# Fitting a minibinder to a Cytophagales N-acetyltransferase

This site on an N-acetyltransferase from Cytophagales sets leucines, prolines and a methionine beside arginines and a glutamate. A binder must cover the greasy surface while accommodating charged groups that need water or a polar partner. All structures and binding effects here are computed estimates, which experiments would have to confirm.

Target sequence: MGNRYTLRAVAEADGPVVSLVLVTLGNDHPDVWEMDLPYLLWESMGTRAASQLVARIFRERHPLAARLLGSCHVHRIITNALQQHSTERVR

Starting binder: MSKEEIKKQKKELKPQIKVLKELIDFFKKSEEEEEEEEEEDKELLKVAVKVFEQATEILKYLEKLENQ

The 68-residue binder presents two helices to the site. Each mutant is built on, and compared with, the incumbent, meaning the leading design at that point.

## 1. F to Y at position 27

This variant's predicted engagement with the target fades sharply. In the incumbent, F27 on the first helix rests against target L53 and R56, but the mutant yields no reliable binding arrangement. Tyrosine adds only a hydroxyl, which may lack room or a hydrogen-bonding partner here. F27 stays.

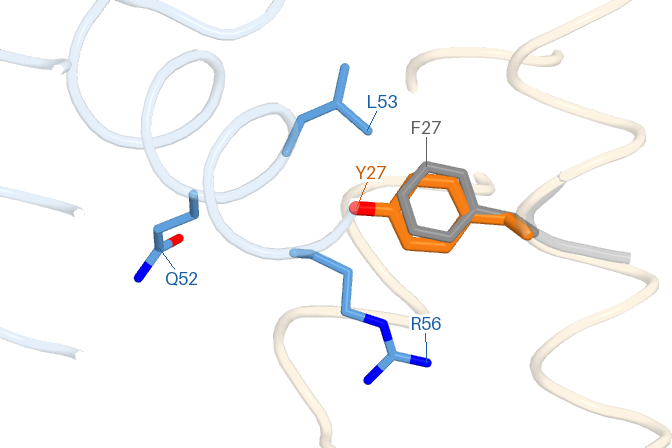
F to Y at position 27 beside target Q52, L53 and R56, with the old side chain gray, the new one orange and target residues blue. Only one of the repeated predictions is pictured each time, with dashes for its possible hydrogen bonds; the description keeps to bonds found in a majority of the models.

## 2. L to F at position 20, V to A at position 47, A to K at position 55

Checked in silico, this trio looks like a large downgrade. Binder L20 originally meets target P38 and L41, V47 meets target M45, and A55 grazes target L40. The mutant cannot be placed reliably. Added bulk, lost packing or new charge could each be responsible, and all three replacements are dropped.

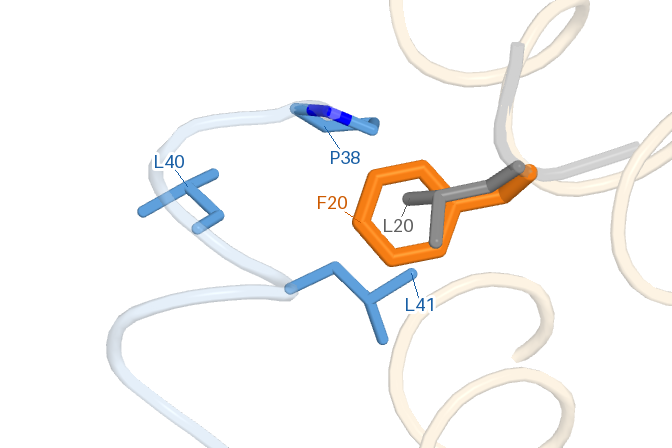
L to F at position 20, with target P38, L40 and L41.

## 3. F to W at position 26

In a word, the prediction is worse. Tryptophan keeps phenylalanine's contacts with target R56, I57 and E60 and adds a hydrogen bond to E60. However, binder L23 loses target L53, and binder D41 loses its packing against target R56. The larger ring may disturb its neighbours, so F26 stays.

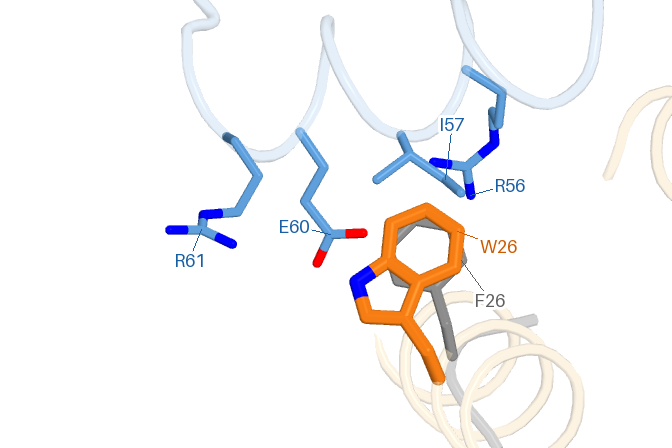
F to W at position 26, with target R56, I57, E60 and R61.

## 4. L to M at position 44

Modelled engagement intensifies. On the second helix, methionine keeps leucine's contacts with target Q52 and L53 and exchanges target A49 for R56, while binder L23 loses target L53. A longer, flexible chain plausibly fits better along the arginine's hydrocarbon stem. This mutant becomes the incumbent.

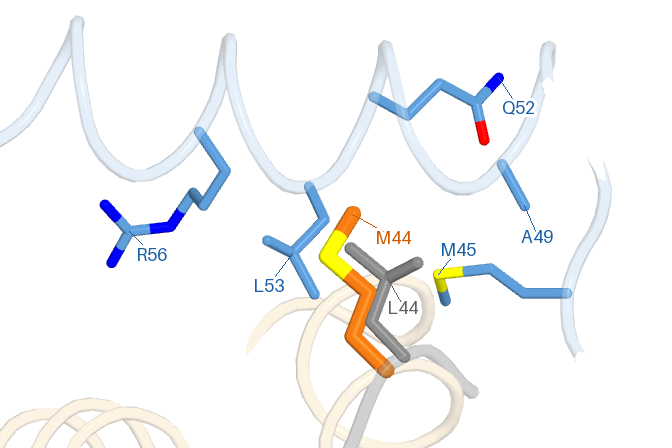
L to M at position 44, with target M45, A49, Q52, L53 and R56.

## 5. S to I at position 30

The calculation points to an upgrade. Serine's hydrogen bond to target R56 gives way to isoleucine lying against target E60. Even glutamate has nonpolar carbons, and covering them may be worth more than a hydrogen bond that competes with water. I30 joins M44 in the incumbent.

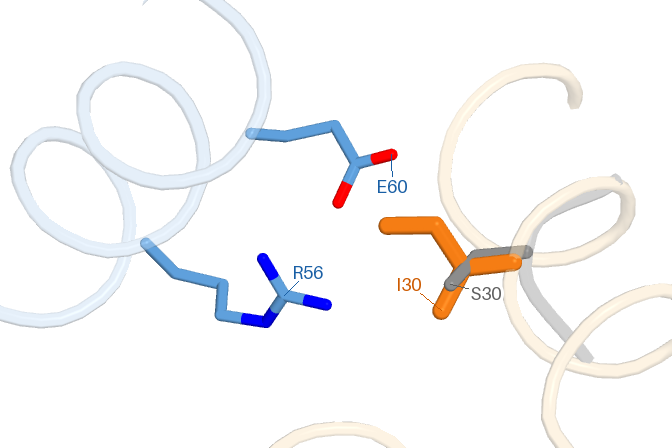
S to I at position 30, with target R56 and E60.

## 6. E to I at position 12, M to S at position 44, V to F at position 51

The predicted verdict is far worse, with no dependable complex. In the incumbent, E12 brushes target P16, M44 covers target Q52, L53 and R56, and V51 sits against target L40 and L41. Serine could leave a gap and phenylalanine could crowd the leucines, but the effects cannot be separated. None is kept.

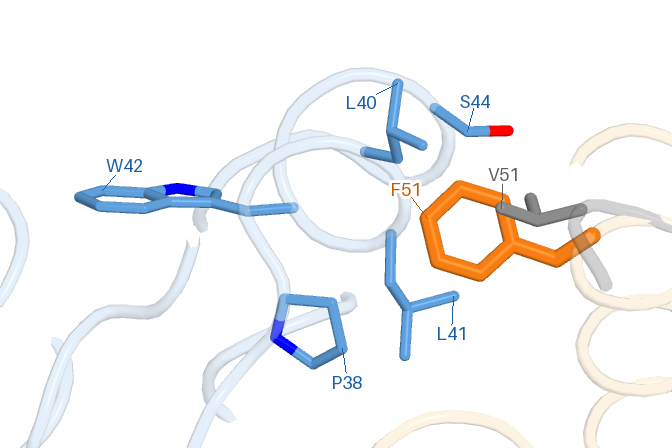
V to F at position 51, with the variant laid onto the earlier design's pose beside target P38, L40, L41, W42 and S44.

## 7. L to M at position 20

Predicted engagement holds about steady. Methionine reaches the same target residues as leucine, P38 and L41, and binder L23 regains target L53. This patch seems to accept either similarly sized hydrophobic side chain. Without a clear gain, L20 stays.

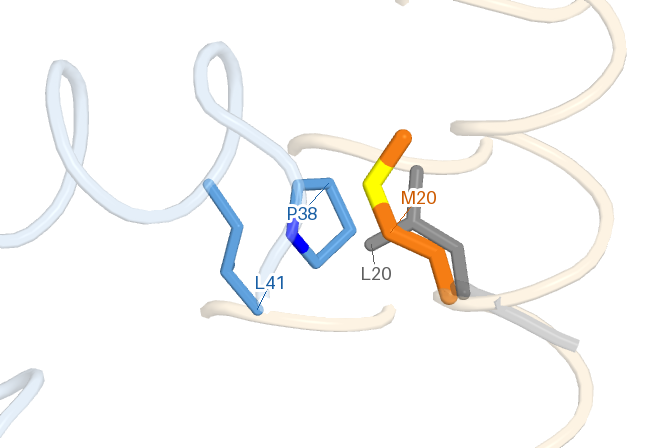
L to M at position 20, with target P38 and L41.

## 8. D to Y at position 41

In silico, this is a downgrade. Tyrosine still touches target R56 but cannot reproduce aspartate's salt bridge. Binder M44 also trades target R56 for M45, while binder F27 gains target I57. The extra hydrophobic contacts apparently fail to repay what is lost around the arginine, and D41 remains.

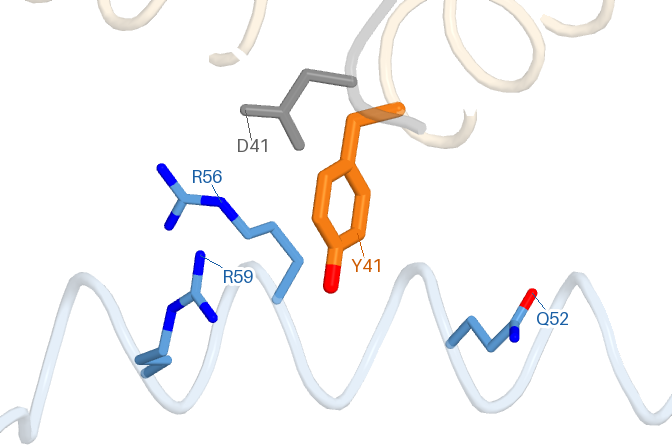
D to Y at position 41, with target Q52, R56 and R59.

## 9. E to I at position 34

One word sums up this prediction: neutral. Binder E34 forms a salt bridge with target R56 but also lies near the negative target E60. Isoleucine only skims R56, and binder I30 loses E60. Removing an attraction and a repulsion together may roughly cancel out. E34 is retained.

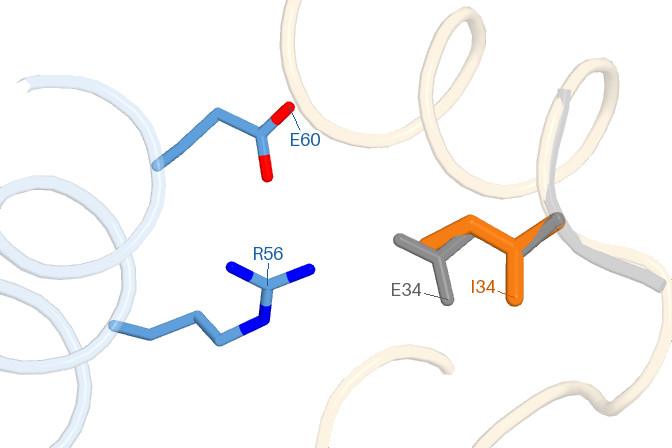
E to I at position 34, with target R56 and E60.

## 10. V to I at position 19, E to G at position 35, E to P at position 37

This variant is expected to engage more strongly. Isoleucine, one carbon larger than valine, keeps target D36 and P38 and also reaches target V17. Binder positions 35 and 37, in the loop between the helices, make no lasting target contact before or after, though glycine and proline could help the chain turn. Credit cannot be divided, and all three enter the incumbent.

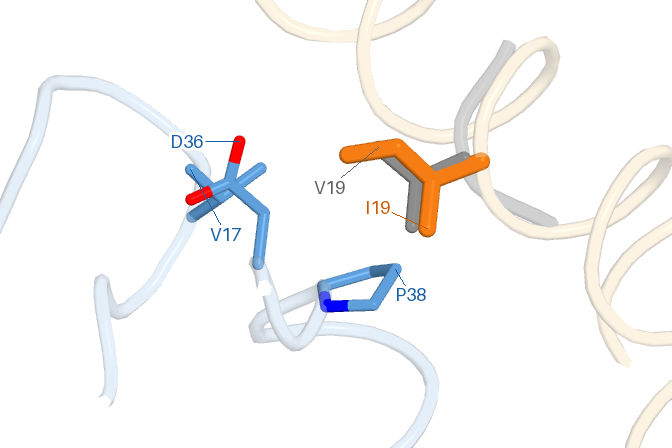
V to I at position 19, with target V17, D36 and P38.

## 11. L to R at position 20

The modelling indicates a severe downgrade. The incumbent's leucine nestles against target P38 and L41, whereas the arginine mutant finds no convincing placement. Since methionine is tolerated, the likely trouble is forcing a long, charged side chain into a nonpolar patch. L20 stays.

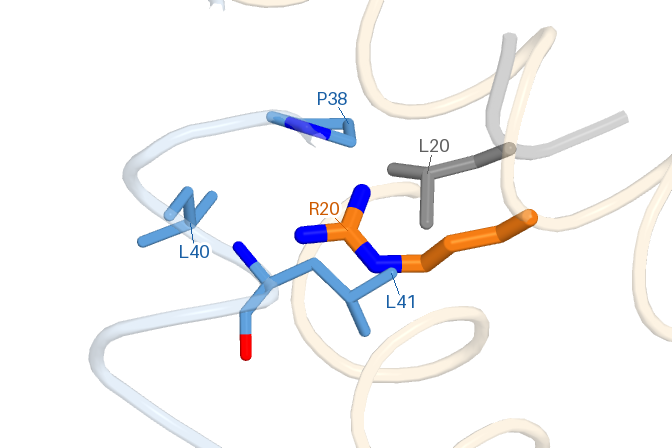
L to R at position 20, with target P38, L40 and L41.

## 12. E to D at position 34

Summed up, the prediction is neutral. The shorter aspartate makes only glancing contact with target R56, giving up glutamate's salt bridge along with its unfavourable proximity to target E60. As with isoleucine, this suggests that E34 contributes little on balance. The incumbent stands.

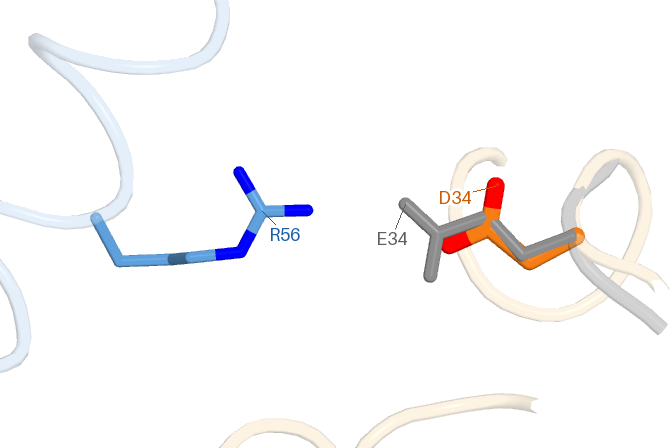
E to D at position 34, with target R56.

## 13. E to L at position 12

Computed engagement weakens. Leucine settles against target P16, which glutamate only brushes, but binder I19 loses target V17. A new hydrophobic contact at the rim may cost a more useful one nearby, although the contacts do not settle the cause. E12 is kept.

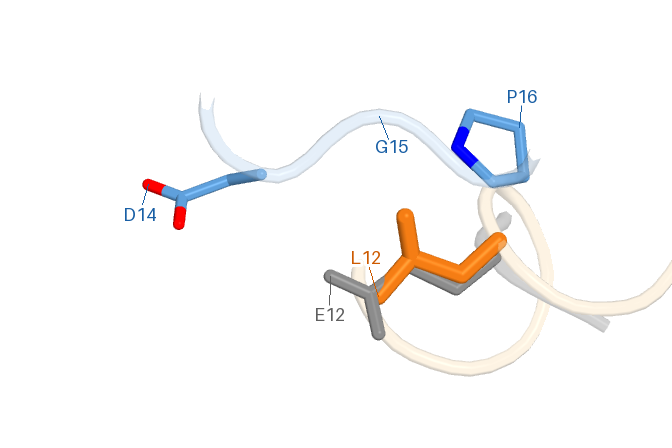
E to L at position 12, with target D14, G15 and P16.

## 14. V to R at position 47

Checked in silico, this looks like a wash. Binder V47 by now lies only lightly against target L41, S44 and M45. Arginine hydrogen-bonds to that serine and leans on the methionine. This position may be open enough to keep a charge in water, with little to gain from the added contacts. V47 remains.

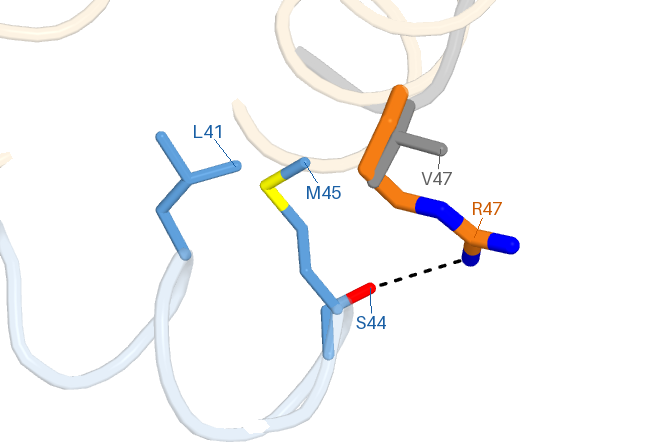
V to R at position 47, with target L41, S44 and M45.

## 15. F to M at position 27

The one-word forecast is worse. Methionine holds target L53 but loses phenylalanine's contact with target R56, and binder M44 also swaps R56 for target M45. Together with the tyrosine result, this suggests a preference for a flat, wholly nonpolar ring beside the arginine. F27 is retained.

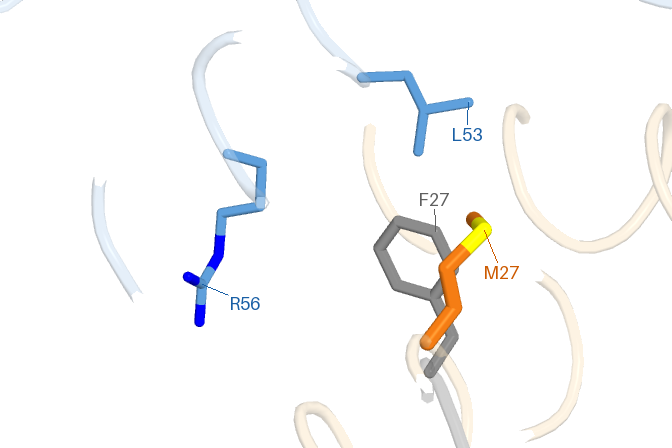
F to M at position 27, with target L53 and R56.

## 16. E to D at position 38

Engagement is predicted to remain about level. Binder E38 reaches from the loop to form a salt bridge with target R59, while aspartate makes no persistent target contact. An exposed ion pair on a loop may simply be worth little. E38 stays.

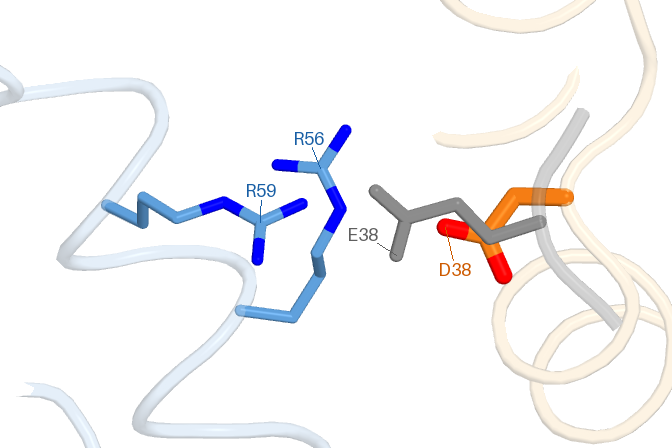
E to D at position 38, with target R56 and R59.

## What the predictions favor

The best design is mutant 10, which carries I19, I30, G35, P37 and M44. It is predicted to bind far better than the starting design, with a confidently modelled interface.

Final binder: MSKEEIKKQKKELKPQIKILKELIDFFKKIEEEEGEPEEEDKEMLKVAVKVFEQATEILKYLEKLENQ

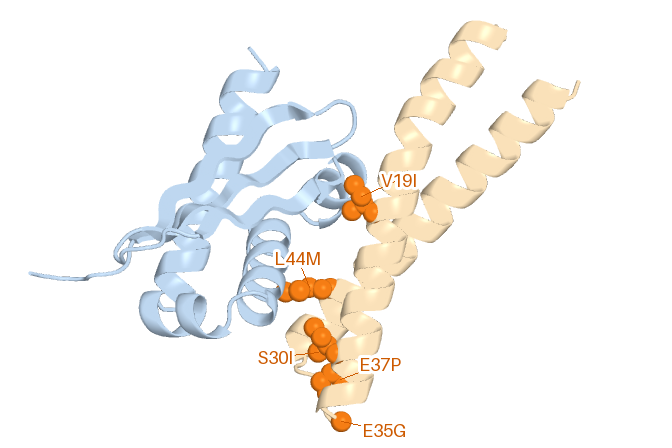
The whole final complex, with the target pale blue, the binder pale orange and side chains that differ from the start as orange spheres.

Around target P38, L40 and L41, the predictions favor medium-sized hydrophobic side chains: binder I19, leucine or methionine at position 20, and V51. Binder P15 and Q16 cover target P16, and Q16 hydrogen-bonds to the backbone of target Y39 and L40, though neither position is varied here.

Along the target helix bearing L53, R56, I57 and E60, they favor phenylalanines at binder positions 26 and 27, isoleucine at 30 and methionine at 44, with D41 pairing with target R56. The salt bridges from binder positions 34 and 38 appear dispensable, and position 47 tolerates arginine.

The replacements to avoid are arginine at binder position 20, tyrosine or methionine at 27, tryptophan at 26, tyrosine at 41 and leucine at 12. Overall, the models favor close-fitting nonpolar side chains and a well-placed acid at target R56, and an added contact is no guarantee of a gain.